User: What surface does this minibinder cover on its target, an HMA domain-containing protein from Chitinophagaceae?

Target: MPAKNVTLQFPNFTSMKRMVERCSLQVTSFDTMNYTISGNFTPDIMTMAINQLGAEVFAGQRAGVHFF

Starting binder: SLSEEEVKREAIAILEKSVRDLRELVKIFKDPKVRKFLRERIELHKLIIKKAYDALVDFVSYSGNDPLEAVRAVLEKELEKRNQ

Computed backbone of the complex, before any changes:
Amino acid sequence: MPAKNVTLQFPNFTSMKRMVERCSLQVTSFDTMNYTISGNFTPDIMTMAINQLGAEVFAGQRAGVHFF
Amino acid sequence: SLSEEEVKREAIAILEKSVRDLRELVKIFKDPKVRKFLRERIELHKLIIKKAYDALVDFVSYSGNDPLEAVRAVLEKELEKRNQ
């Protein structure tokens, strides 16, 4: 299953931190103020993040801010 | 509506929380490049906090009475300068 580059939004920092702890992520960016993580996620990681950590796929624009 | 002083106070609190959250992430990440990036971001947030106390940043002029949007605007401007 190929990984896809997506941005996930978490409901709070605790859930975002758990995502990082569980996944040893290849992260391309993150934002601790809106709790988003961008990266290449496999479908299994996506399913876990959405179902267990309350993540949603984030489709909004992050006003030109680059973290990596 | 929030006063200018309240917007500034809340913006500083947001930045201070972000510094704490970024420090928690430094403890988790093992990759030296990611840790370096996180530390640089912490220093950027701390710089903006210092400028706010020194009256070198006016959060109200960036987004009126919304402290979170003001913080985002100031951070975005600072990052934009550094990418030029």

Model: It covers a largely hydrophobic patch: target F13, K17 and V20 on a helix, F30 on a strand, and T32, M33, F67 and F68 in loops. All structures and binding outcomes here are computed, not measured.

User: Suppose F37I/E76Q enters the binder. What happens?

Model: Predicted binding improves greatly, making this the running best. In helix 2, isoleucine keeps phenylalanine's contact with target F67 but drops F68. In helix 4, position 76 leaves target A63. Binder L25 and F29 gain contacts along the target helix, so better seating may explain the gain, though neither substitution is isolated.

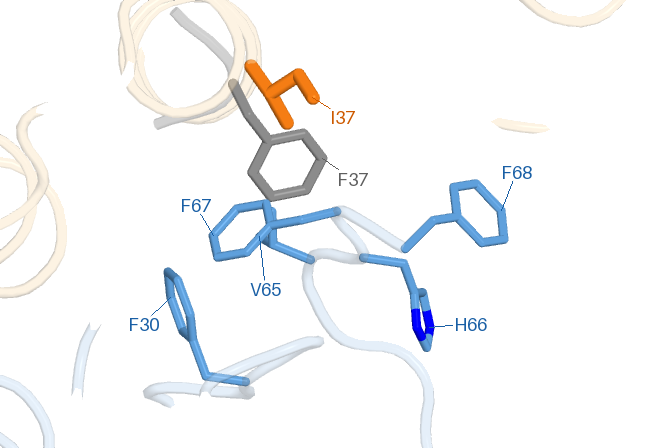
F37I near target F67 and F68, with the old side chain gray, the new orange and target residues blue. In every panel, a dashed line is a polar contact in that particular model; the text follows the consensus of the predictions, so the two can differ.

User: Would L25R/V34F be worth keeping?

Model: No, predicted binding falls sharply, with no reliable placement. Binder L25, in helix 1, normally nestles among target F13, K17, V20 and F30, while V34, in helix 2, meets target F67. Burying arginine's charge is probably costly.

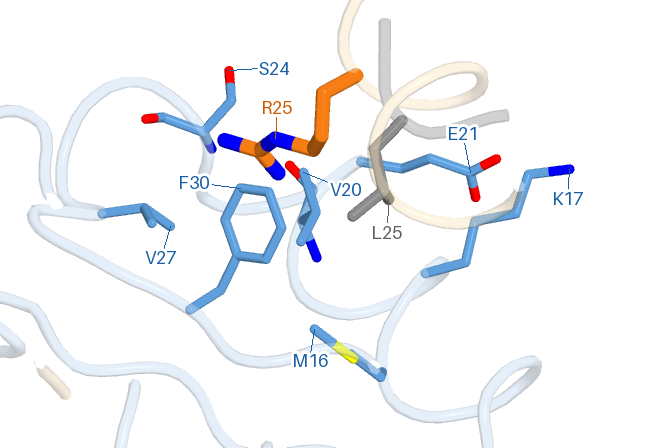
L25R overlaid on the earlier pose, near target V20 and F30.

User: True or false: S18Q/D21H strengthens binding.

Model: True, in the prediction, and it becomes the running best. In helix 1, serine only grazes target T32 and M33, whereas the longer glutamine rests against both and hydrogen-bonds to T32, including its backbone. That plausibly helps, though histidine, which keeps aspartate's contacts with target F13 and T32, may contribute.

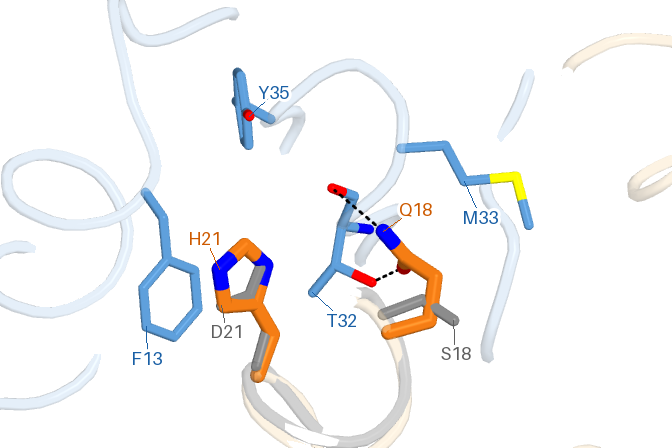
S18Q/D21H near target F13, T32 and M33.

User: Could V34Y/R41L weaken the interaction?

Model: Yes, it is predicted to weaken greatly. Position 34 trades target F67 and F68 for V27. Position 41, also in helix 2, gives up target V65 and a backbone hydrogen bond to G64 for F30. The binder shifts, perhaps because its hold on the target's tail loosens.

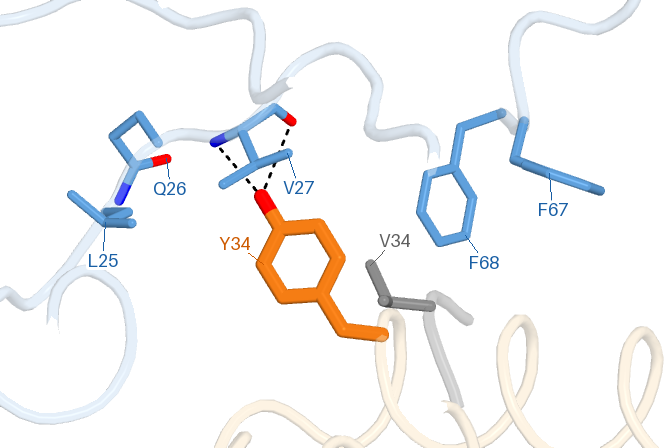
V34Y near target V27, F67 and F68.

User: What would L22K/I28V do?

Model: Modelled binding improves, and this design becomes the running best. In helix 1, lysine exchanges leucine's contact with target F30 for hydrogen bonds to T32 and the F68 backbone, possibly tying those regions together. The smaller valine retains isoleucine's contacts with target K17, V20 and E21.

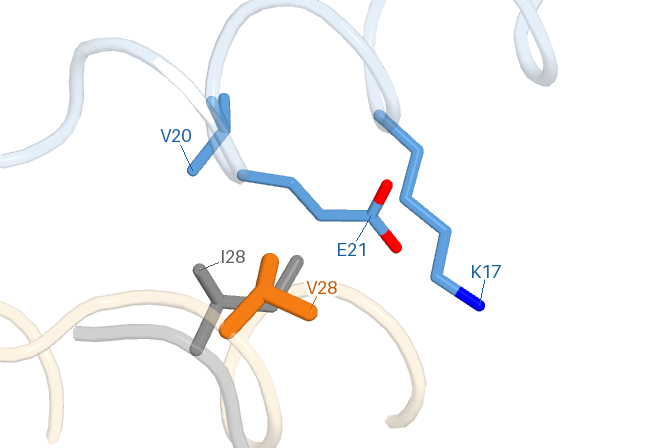
I28V near target K17, V20 and E21.

User: Is R41F/L68W worth adopting?

Model: No, predicted binding declines steeply. Phenylalanine touches target V65 and F67, but its side chain cannot replace arginine's hydrogen bond to the F67 backbone. In helix 4, tryptophan meets target M33 as leucine does. The lost bond or added bulk could be responsible.

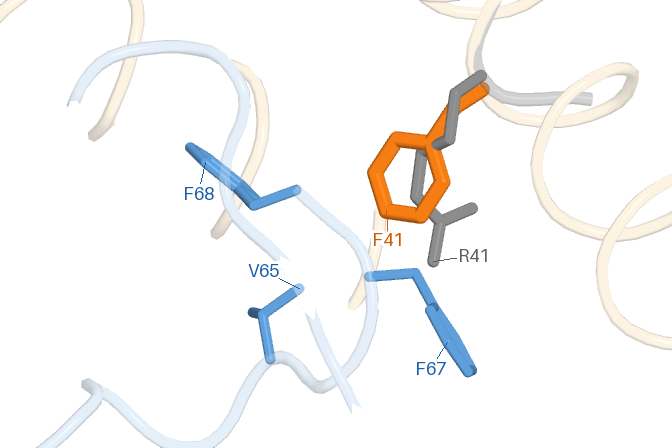
R41F near target V65, F67 and F68.

User: True or false: S3E/V28A improves binding.

Model: False; it is expected to weaken. Binder loop position 3 has no lasting target contact either way. Alanine keeps target V20 but loses valine's reach to K17 and E21, suggesting it is too small.

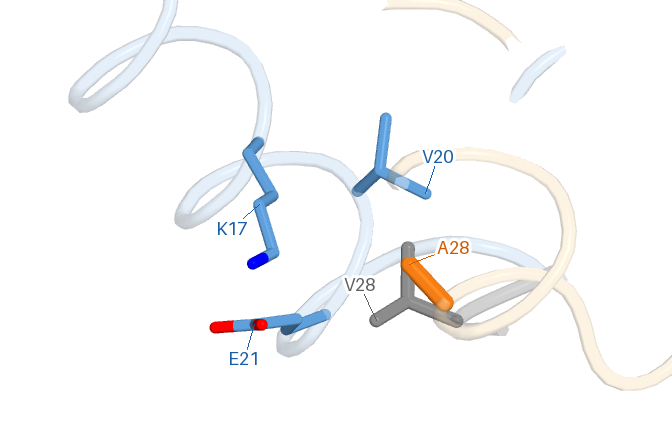
V28A near target K17, V20 and E21.

User: Might E24R/K30F weaken binding?

Model: Yes, severely in the prediction, leaving no dependable pose. Binder E24, in helix 1, forms a salt bridge with target K17, which arginine would probably repel. Binder K30, in a loop, only brushes target S24 and L25.

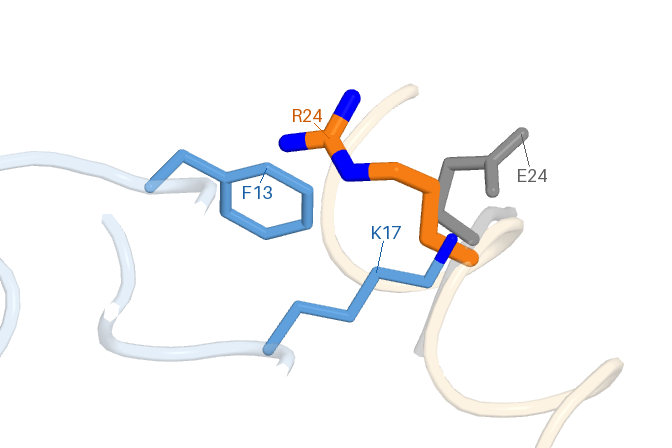
E24R overlaid on the earlier pose, near target F13 and K17.

User: Suppose the binder takes R41Y/Q76R. What follows?

Model: Predicted binding weakens. Position 41's hydrogen bond moves from the target's F67 backbone to that of H66, and position 76 switches from target F68 to F67. Binder V34 and I37 both lose target F67, so the tail may fit less well.

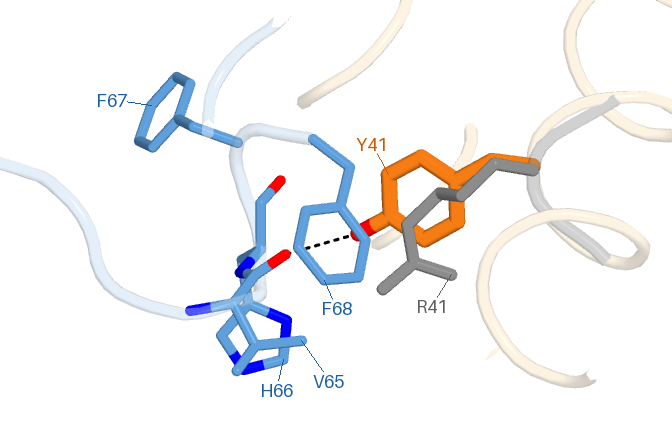
R41Y near target H66, F67 and F68.

User: Would L25I/Q76H merit keeping?

Model: No, computed binding declines. Isoleucine touches the same target residues as leucine, and histidine keeps target F68 while adding A63. The contacts don't explain this decline.

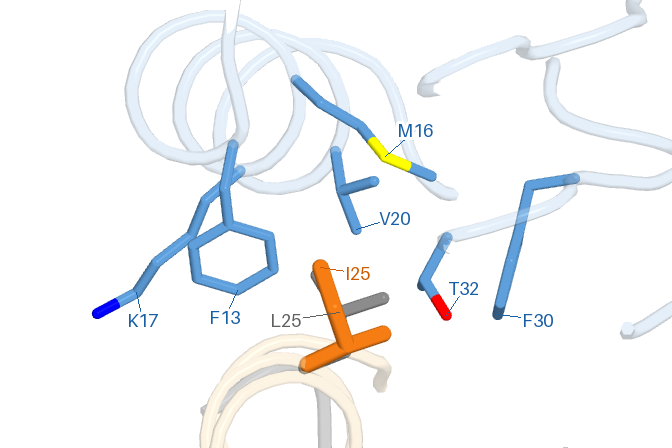
L25I near target F13, K17, V20 and F30.

User: True or false: V28R/F29L tightens binding.

Model: False; predicted binding is far weaker and the placement uncertain. In the running best, V28 lies against the target helix, and loop residue F29 covers target V20, S24, V27 and F30. Arginine may be unwelcome beside target K17, and leucine may underfill the ring's space.

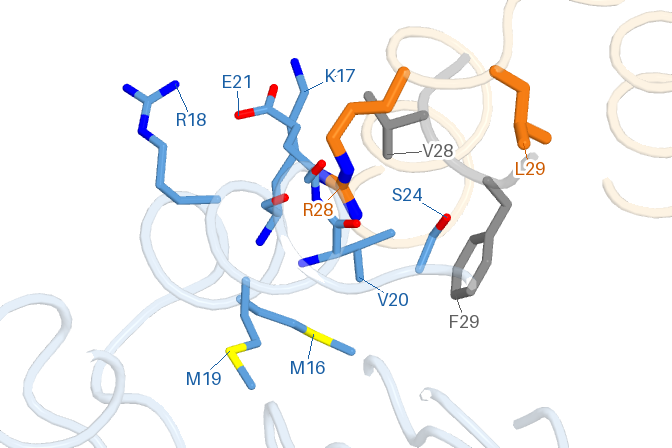
V28R/F29L overlaid on the earlier pose, near target K17, V20 and S24.

User: Could K22W/L68V loosen the interaction?

Model: Yes, a large loss is predicted. Tryptophan still hydrogen-bonds to target T32 and adds F30 and V65 contacts, but loses lysine's bond to the F68 backbone. The binder shifts, and its positions 68 and 71 leave target M33. Extra hydrophobic contact apparently cannot compensate.

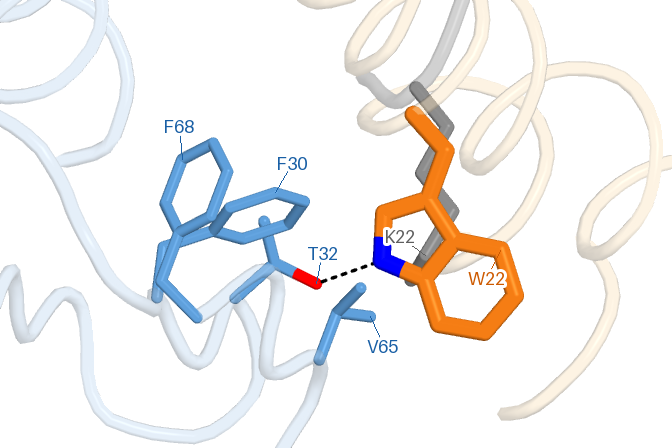
K22W near target F30, T32, V65 and F68.

User: What happens with E24N/L79R?

Model: Modelled binding drops sharply, with no trustworthy arrangement. Neutral asparagine cannot keep glutamate's salt bridge to target K17, and arginine puts charge where binder L79, in helix 4, meets target V65 and F68. Either could hurt.

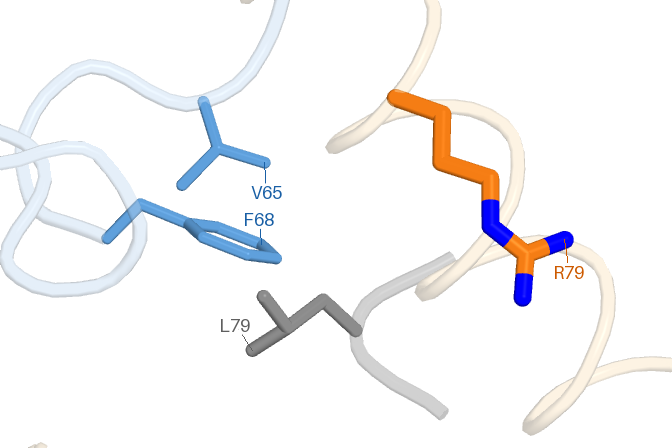
L79R overlaid on the earlier pose, near target V65 and F68.

User: If V71T/R72K were adopted, would it help?

Model: Not especially; predicted binding barely changes, so the running best stands. In helix 4, threonine loosens valine's contact with target M33. Lysine keeps M33 but loses arginine's contact with target F68 and salt bridge to D31. It also avoids the like charge of target R62, which may offset those losses.

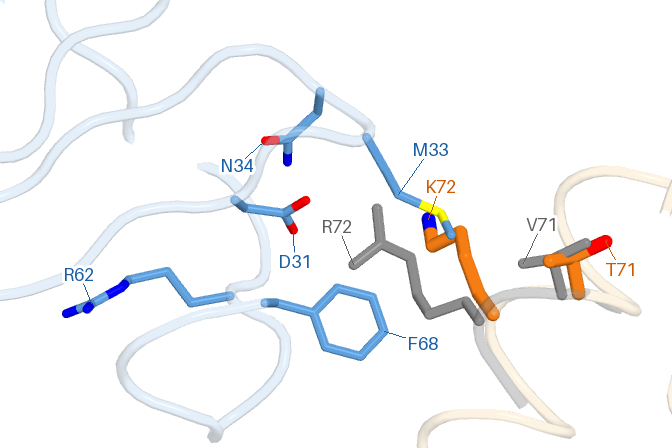
V71T/R72K near target D31, M33 and R62.

User: True or false: L25D/F29I strengthens the interaction.

Model: False; it is predicted to be much weaker, without a settled pose. Aspartate brings charge into leucine's hydrophobic site by target F13, V20 and F30, while isoleucine removes the neighboring binder ring. Both plausibly damage the same patch.

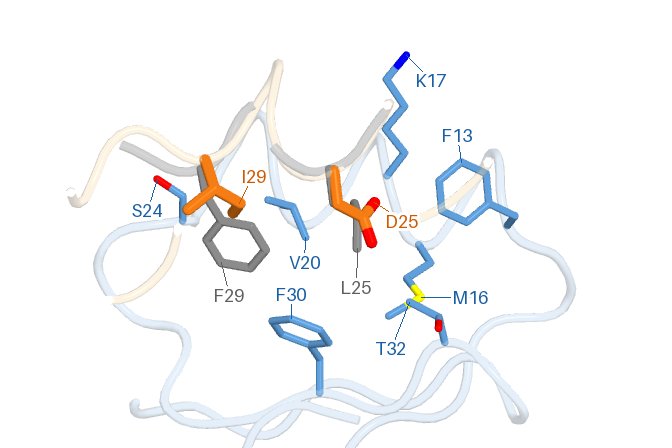
L25D/F29I overlaid on the earlier pose, near target F13, V20 and F30.

User: Could Q18L/V34M reduce binding?

Model: Yes, greatly in the model, which cannot place the binder reliably. Leucine lacks the amide that lets glutamine hydrogen-bond to target T32, and methionine may fit against target F67 less well than compact valine.

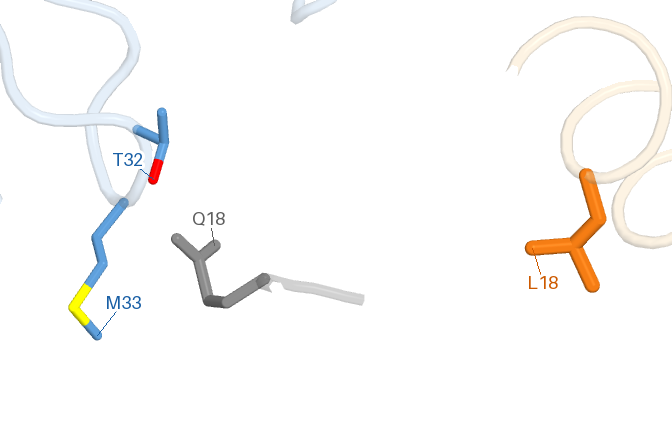
Q18L overlaid on the earlier pose, near target T32 and M33.

User: Suppose I14P/R72Y is introduced. How does binding respond?

Model: It is expected to weaken greatly. Binder I14 only skims target M33, but proline may distort helix 1. Tyrosine loses arginine's contacts with target D31, M33, R62 and F68. The binder repositions, and helix 2 lets go of target F67.

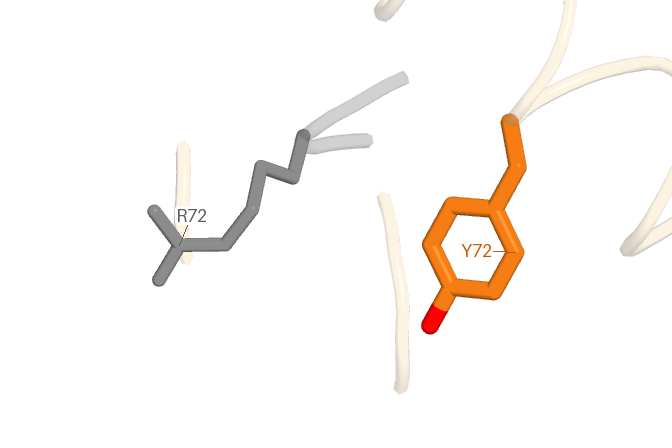
R72Y, with the old binder overlaid on the new pose.

User: Is E24D/L38I worth keeping?

Model: No, predicted binding falls steeply and the pose is unresolved. Aspartate keeps glutamate's charge but may be too short to reach target K17. Isoleucine branches nearer the backbone than leucine, possibly disturbing helix 2 where it meets target F30.

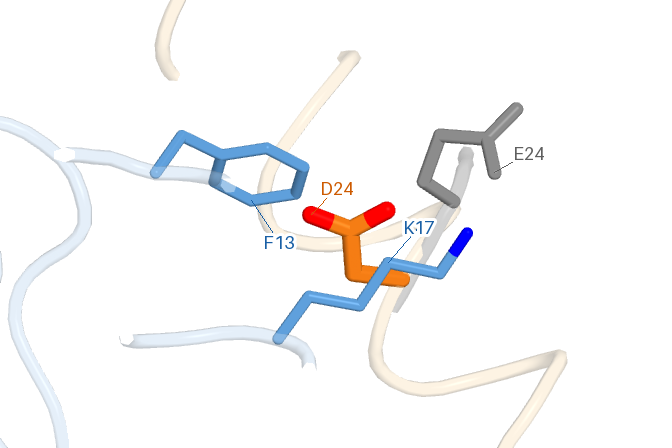
E24D overlaid on the earlier pose, near target F13 and K17.

User: True or false: R41E/R72P enhances binding.

Model: False; computed binding is far weaker. Neither new residue holds a target contact, so the hydrogen bond to target F67 and salt bridge to D31 disappear. Glutamate cannot donate arginine's hydrogen bond, and proline probably disrupts helix 4.

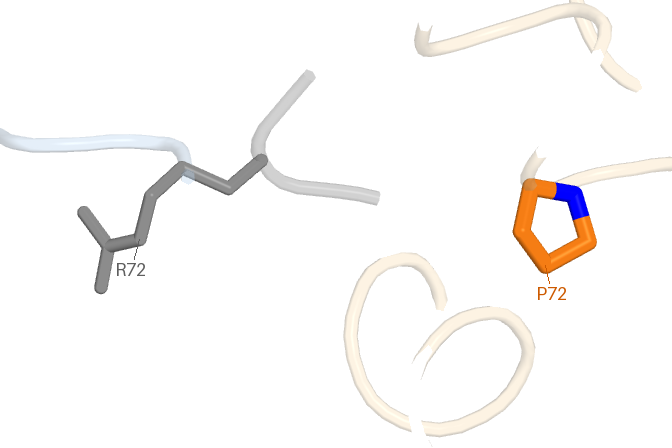
R72P, with the old binder overlaid on the new pose.

User: Which design is best overall?

Model: The one carrying S18Q/D21H/L22K/I28V/F37I/E76Q, which has a confidently modelled interface and far better predicted binding than the start.

Its sequence: SLSEEEVKREAIAILEKQVRHKRELVKVFKDPKVRKILRERIELHKLIIKKAYDALVDFVSYSGNDPLEAVRAVLQKELEKRNQ

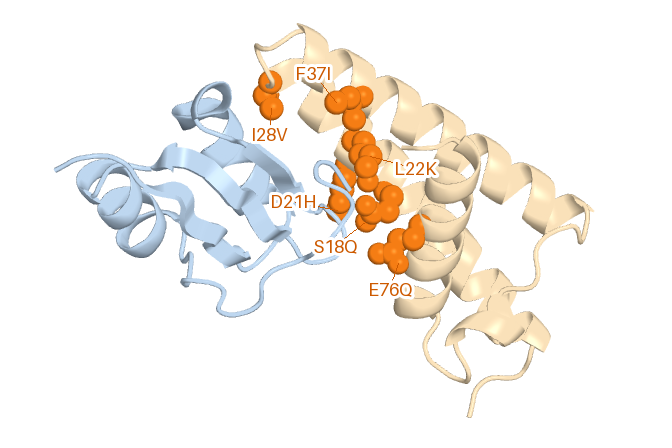
The final complex, with the target pale blue, the binder pale orange and side chains that differ from the start as orange spheres.

User: What does this target want from a binder?

Model: The predictions favor a hydrophobic center: binder L25, V28, F29 and L38 over the target's helix and F30. Binder V34, I37, L75 and L79 hold the target's aromatic tail, while binder L68 and V71 cover target M33.

Around that center, they favor long polar side chains: binder Q18 and K22 hydrogen-bonding to target T32, binder E24 pairing with target K17, and binder K22 and R41 reaching the tail's backbone. The salt bridge from binder R72 appears dispensable.

Because substitutions come in pairs, individual preferences remain inferences. Still, the predictions argue against charge at binder position 25, alanine or arginine at 28, replacing E24 or R41, and proline within helices. Even conservative swaps deserve caution, since reach and shape seem to matter alongside chemistry.